# Shaping a minibinder against a Pseudomonas TolC family protein

The surface this binder covers is mostly helical, a long strip where leucines and an exposed phenylalanine lie among arginines, glutamates and a lysine. It belongs to a TolC family type I secretion outer membrane protein from Pseudomonas, possibly to just one domain of it.

Target sequence: MQSGQARIRALQQAVISSERAQDSARKGFLAGSSTNVDILNAEEQVFIARRDLLEAKLRYLLARLQLAAAVGLLGEDDILQVNDYLGPKLALGY

Starting binder, 94 residues: ESEEEELSLEEIEEVLEDVEDFIDMIKEKMEDDDDDDDDDDDDDTKKMAKRFYKTWKGEIKMLLKILLKAAKKSGDKKLAKRIEKQLKKWRAMN

All structures here are models, and every statement about binding is a prediction drawn from the modeled interface, with nothing measured.

At the outset, the binder's first helix runs along target F47, R50, L54, K57, L61 and R64, while its second covers target E44, I48, R51, L58 and L62. Each candidate carries substitutions in the binder and is compared with the incumbent, the best design so far.

## E to S at position 14, V to T at position 15

Owing to these two first-helix substitutions, the complex is predicted to strengthen. Binder E14 has no steady partner, whereas serine hydrogen-bonds to target K57. Its neighbor moves from target L61, as valine, to K57, as threonine. Small hydroxyl side chains plausibly suit this lysine, but the pose also shifts, giving binder E5 a salt bridge with target R64 and parting binder D44 from the like-charged target E44. Both substitutions are carried forward.

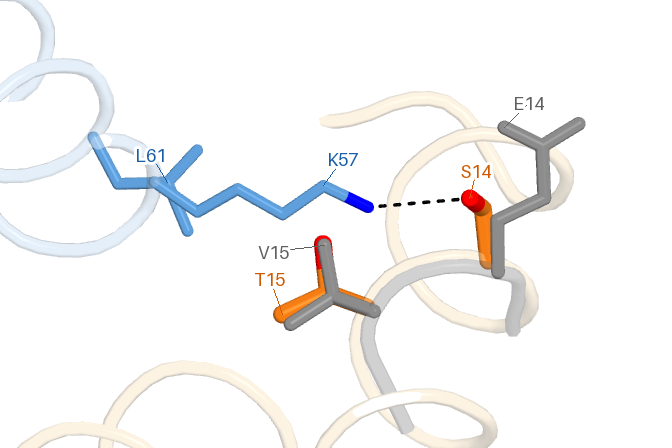
E to S at position 14 and V to T at position 15 near target K57 and L61, with old side chains gray, new ones orange and target residues blue. Throughout, dashed lines are the polar contacts of just the one model drawn; the text goes by what most predictions agree on, which may be fewer bonds.

## L to F at position 7, V to I at position 19, F to T at position 52, L to E at position 63

Against the incumbent, this candidate is predicted to be far weaker. In the incumbent, binder L7, F52 and L63 rest on target L61, R51 and L58 respectively, and binder V19 grazes target L54. The candidate has no reliable pose, so its contacts are unknown. Losing an aromatic ring and putting a charge against a leucine are both plausible costs.

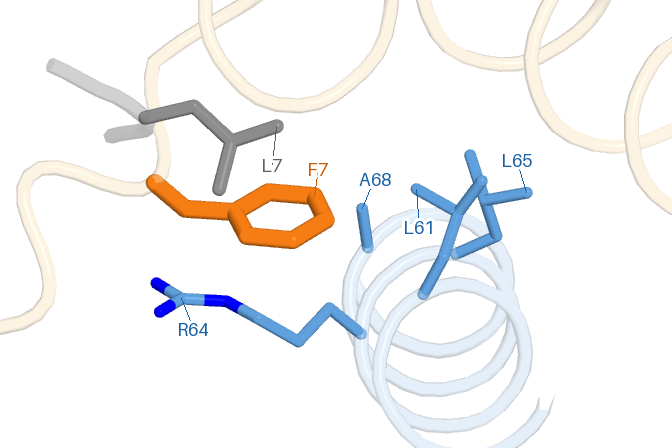
L to F at position 7, with target L61, R64, L65 and A68.

## S to G at position 2, E to G at position 6, A to T at position 49, K to R at position 73

With these four substitutions, the binder may well bind less avidly, going by the prediction. Binder S2 and K73 have no steady contacts to lose, but E6 makes a backbone hydrogen bond to target R64 and A49 brushes target F47. The candidate's placement is uncertain. Two glycines could loosen the start of the first helix, though that is conjecture.

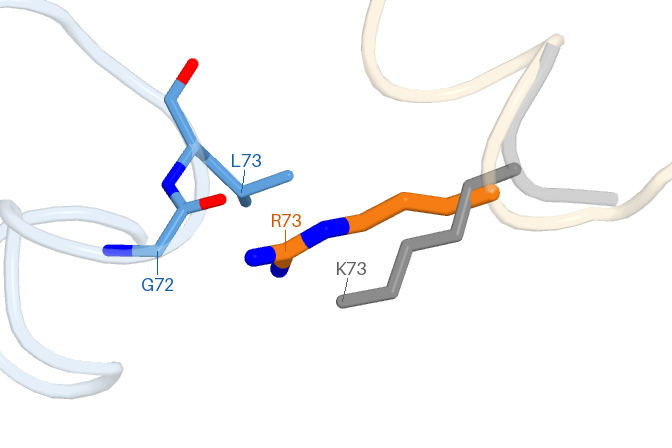
K to R at position 73, overlaid on the incumbent's pose near target G72 and L73.

## D to A at position 41, G to K at position 58

After this pair of changes, the predicted complex holds about as before. In the binder's loop, alanine just reaches target N36 and L40, where aspartate has no steady contact. In the second helix, lysine lies against target Q81, which glycine only skims. These additions appear too marginal to matter, and the incumbent stays.

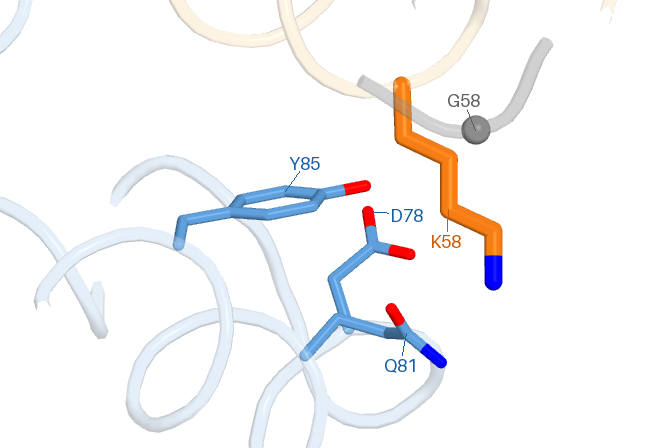
G to K at position 58, with target D78, Q81 and Y85.

## S to E at position 14, F to T at position 22, I to F at position 26, I to W at position 66

Set beside the incumbent, this candidate is computed to be weaker. Restoring glutamate removes the hydrogen bond to target K57. Binder F22 spans target R50, R51 and L54, of which threonine keeps only L54. The new F26 goes from a light touch on target F47 to packing against F47 and R51, and W66 trades target L62 for L61 while keeping L65. The pose shifts, and the added bulk seemingly fails to repay the losses.

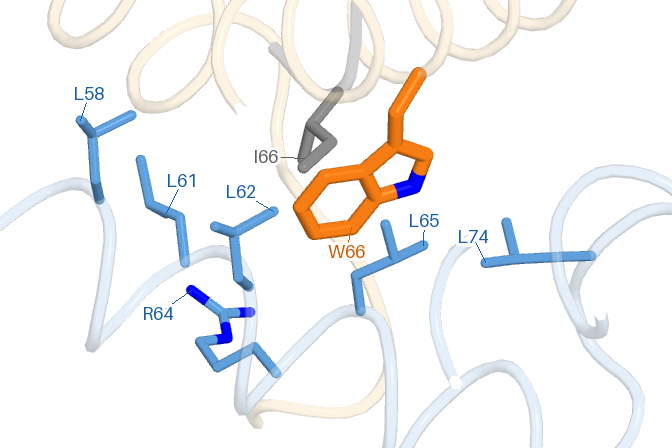
I to W at position 66, with target L61, L62 and L65 among the surrounding residues.

## E to D at position 11, L to I at position 67

With these conservative substitutions, the binder is expected to hold the target less tightly. Binder E11 forms a salt bridge with target R64, and binder L67, in the second helix, lightly meets target L61. Aspartate may be too short for that bridge, but the candidate cannot be placed with confidence, so the cause stays open.

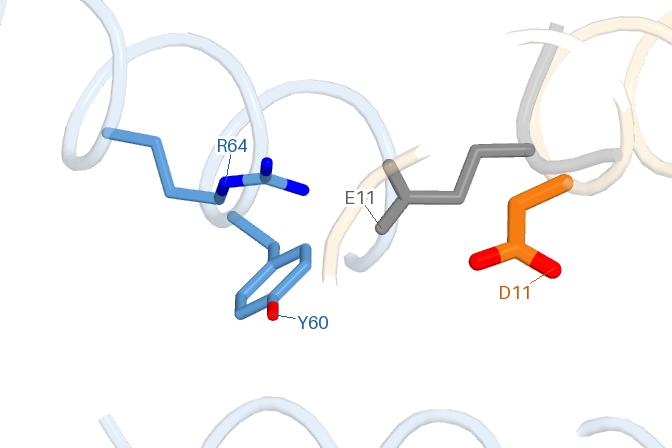
E to D at position 11, overlaid on the incumbent's pose near target Y60 and R64.

## E to F at position 5, E to G at position 6, V to M at position 19, K to A at position 61

These substitutions leave the modeled complex about as strong as it was. Binder positions 5 and 6 give up their salt bridge and backbone hydrogen bond to target R64 for glancing contacts with target L80 and N83. Methionine settles on target L54, which valine hardly reaches, and binder position 61 remains without a partner. In the shifted pose, gains and losses apparently cancel, so nothing is kept.

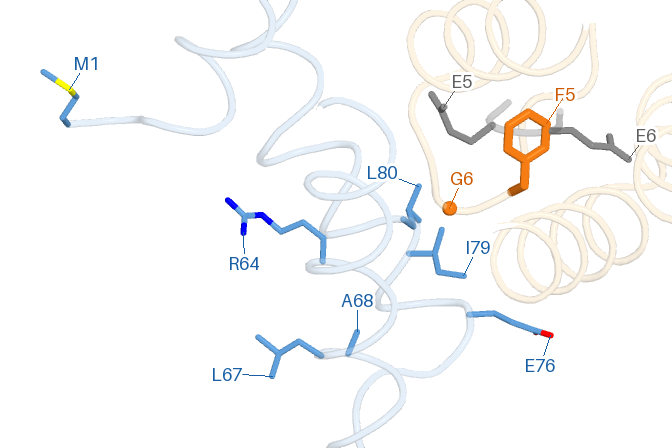
E to F at position 5 and E to G at position 6, with target residues including R64, I79 and L80.

## S to I at position 8, M to F at position 62

Compared with the incumbent, predicted binding is equivalent. Binder S8 has no steady contact, while isoleucine reaches target R64, L67, A68 and L73. In the second helix, M62 lies on target L62, but phenylalanine meets target Q81, V82 and Y85 as the pose shifts. Binder E5 and E6 lose their bonds to R64, perhaps offsetting the new packing. The incumbent stands.

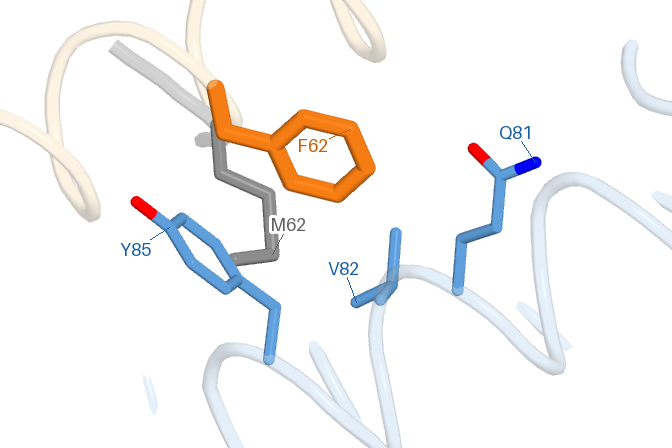
M to F at position 62, with target Q81, V82 and Y85.

## S to I at position 8, K to I at position 27, D to R at position 44, E to D at position 59

With this set, the binder may well bind more avidly, according to the model. Isoleucine again gives position 8 a nonpolar foothold, on target L67 and A68, while position 27 stays out of contact. Binder D44 has no steady partner, but arginine forms a salt bridge with target E44 and a hydrogen bond to target N41.

As the pose shifts, position 59 leaves target L58, and its aspartate lies on target Y85, L86 and K89, pairing with the lysine's charge. Complementary charges at two points along the second helix are an attractive explanation, though no substitution is isolated. All four are carried forward.

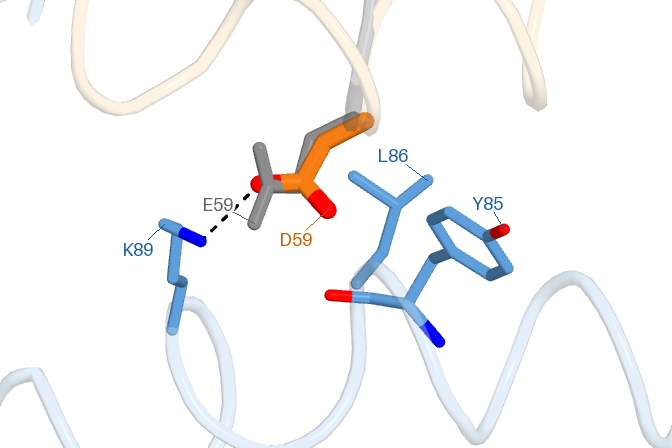
E to D at position 59, with target Y85, L86 and K89.

## D to N at position 18, D to N at position 42, R to F at position 44, M to L at position 62

Owing to these changes, the complex is predicted to weaken sharply. Binder N18 keeps a hydrogen bond to target K57 but loses the salt bridge. Binder F44 still lies on target E44, without arginine's charge pairing or its bond to target N41. Loop position 42 loses a faint contact with target L40, and leucine touches target Q81 and Y85 just as methionine does. The two broken salt bridges are the likeliest cost.

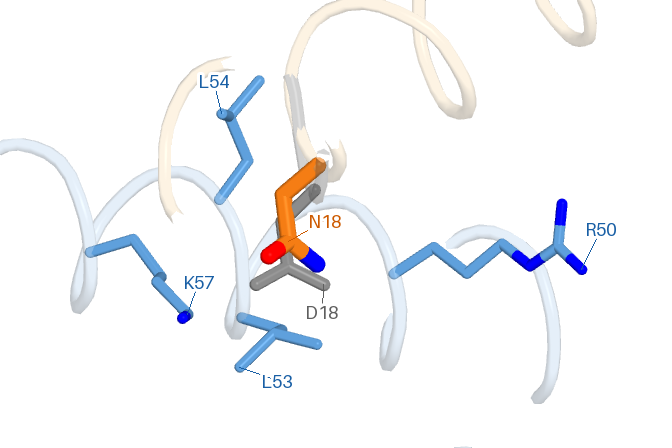
D to N at position 18, with target R50, L53, L54 and K57.

## D to F at position 43

Relative to the incumbent, this loop variant is predicted to be weaker. Binder D43 sits on target L40, close to the like-charged target E43, so replacing it might look helpful. Phenylalanine, however, finds no steady contact, and salt bridges from binder D21 to target R50 and binder K29 to target E43 disappear. The aspartate may help hold the loop in a useful shape.

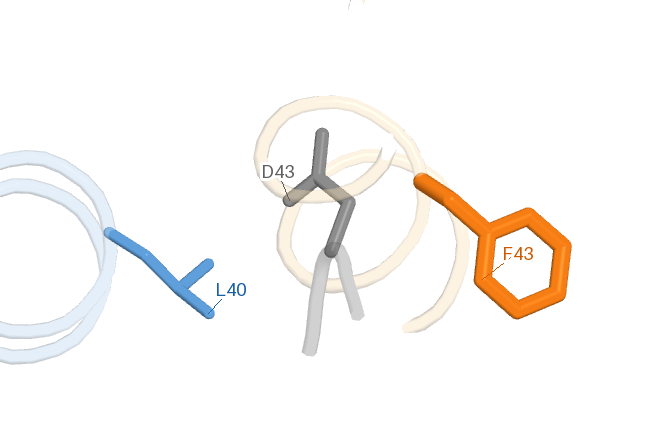
D to F at position 43, with target L40.

## M to F at position 62

With phenylalanine as the only change, the binder is expected to bind far less avidly. The ring keeps methionine's contacts with target Q81 and Y85 and adds V82 and L86. Elsewhere, binder S14, D21 and T45 lose polar links to target K57, R50 and E44. The same substitution appeared in a neutral pair earlier, so its cost seems to depend on context. In the present pose, a rigid ring may unsettle the wider fit.

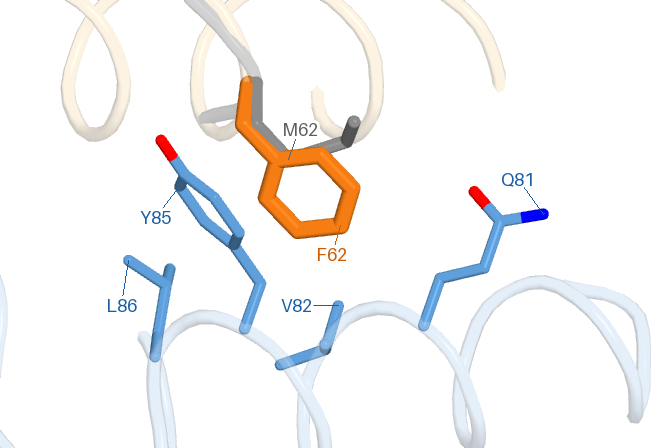
M to F at position 62, with target Q81, V82, Y85 and L86.

## D to I at position 21

Through this first-helix substitution, the modeled complex grows stronger. Aspartate forms a salt bridge with target R50, whereas isoleucine packs against that arginine. Binder D18 takes over the bridge, and binder M25 gains target V46. Arginine has a hydrocarbon stem as well as a charged tip, and this arrangement probably serves both. The substitution is carried forward.

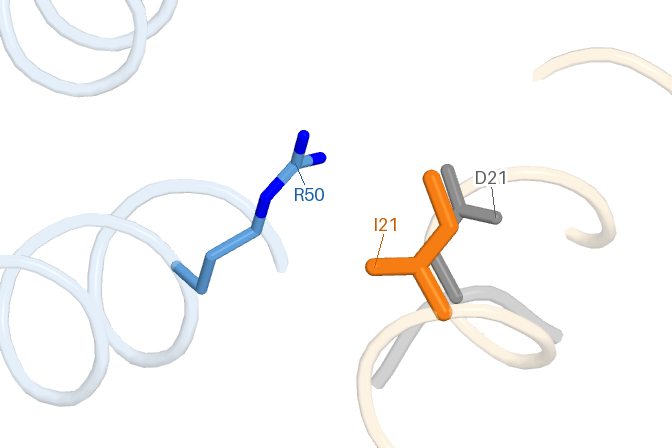
D to I at position 21, with target R50.

## D to A at position 41, M to F at position 62

Next to the new incumbent, this pair is computed to be much weaker. Alanine gives the previously unengaged loop position contacts with target L40 and N41, and phenylalanine adds target V82 to methionine's Q81 and Y85. Binder T45 loses its hydrogen bond to the backbone of target E44. Given its showing alone, phenylalanine is the main suspect.

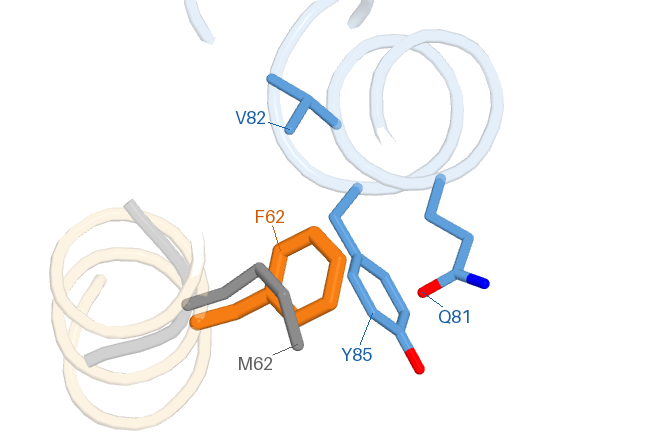
M to F at position 62, with target Q81, V82 and Y85.

## I to V at position 8, E to K at position 11, F to L at position 52, I to T at position 66

With these four, predicted binding is far less avid. Binder K11 keeps target Y60 but loses glutamate's salt bridge to target R64, whose charge it now shares. The smaller residues all retain partners: V8 adds target L73 to L67 and A68, L52 adds target F47 to R51, and T66 keeps target L74 while trading D78 for V82. Binder D18 and F22 also let go of target R50. The charge reversal is a plausible but untested cause.

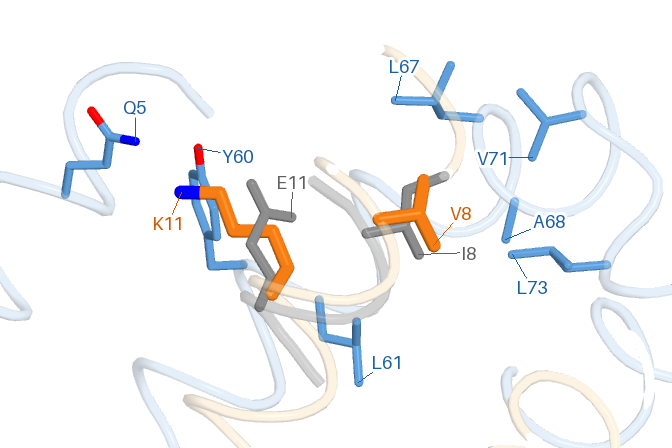
I to V at position 8 and E to K at position 11, with target residues including Y60, L67, A68 and L73.

## T to K at position 45, M to F at position 62

Owing to these second-helix substitutions, the complex is expected to weaken greatly. Binder T45 hydrogen-bonds to the backbone of target E44 and rests on target F47, and lysine exchanges both for a salt bridge with target E43. Phenylalanine again extends methionine's contacts to target V82 and L86. The new bridge does not rescue the candidate, and lysine's own effect cannot be separated out.

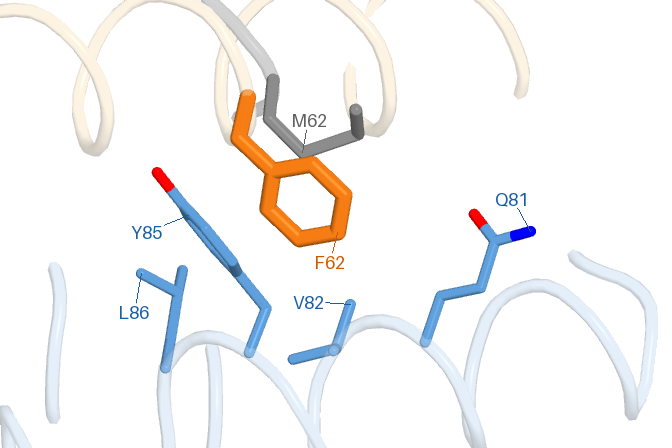
M to F at position 62, with target Q81, V82, Y85 and L86.

## E to N at position 1, I to A at position 83

Versus the incumbent, this candidate is predicted to be stronger. The binder's terminal asparagine just brushes target V71, where glutamate has no steady contact, and position 83, in the third helix, stays off the interface. Binder E5 and L9 gain target V71 and L73, while binder I8 loses target L67 and binder L67 loses target L61. These contacts do not clearly explain the gain. Both substitutions are kept.

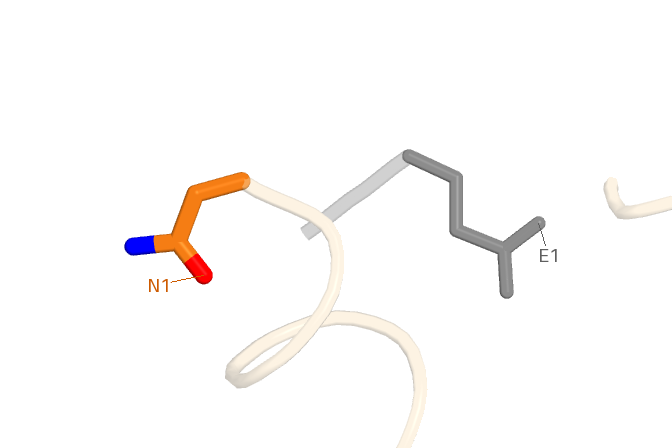
E to N at position 1, with no target residue near enough to be drawn.

## The overall best design

That candidate is the overall best, with a confidently modeled interface and predicted binding far stronger than at the start. It carries N1, I8, S14, T15, I21, I27, R44, D59 and A83.

Final binder: NSEEEELILEEIESTLEDVEIFIDMIIEKMEDDDDDDDDDDDDRTKKMAKRFYKTWKGDIKMLLKILLKAAKKSGDKKLAKRAEKQLKKWRAMN

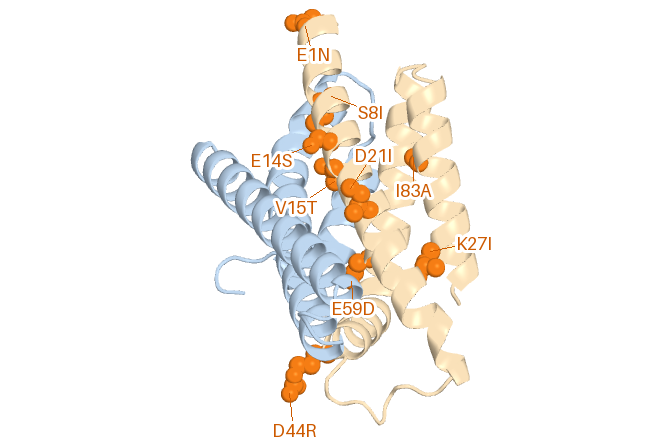
The final complex, with the target pale blue, the binder pale orange and side chains that differ from the start as orange spheres.

## What this target wants from a binder

Along the first helix, the predictions favor nonpolar packing interleaved with polar partners. Binder I21, F22, M25 and I26 cover the patch around target F47 and R50, and I8 and L9 reach target A68 and L73. Binder D18 supplies an acid for target R50 and K57, S14 a small hydroxyl for K57, and E11 a long acidic side chain beside target R64.

On the second helix, the predictions favor a base at position 44 for target E44, threonine at 45 for that residue's backbone, and an acid at 59 for target K89. Binder M48, F52, W56, L63 and I66 provide large hydrophobic side chains between and beyond them, with a flexible methionine at 62 against target Q81, V82 and Y85.

The clearest things to avoid in this pose are phenylalanines at binder positions 62 and 43, each unfavorable when tried alone. Shortening or reversing the acid at 11, neutralizing 18 and 44, and shrinking 22 or 52 also look unwise, though that evidence comes from grouped substitutions. Extra contacts alone do not ensure better predicted binding, and a salt bridge can be worth surrendering when a neighbor takes it over.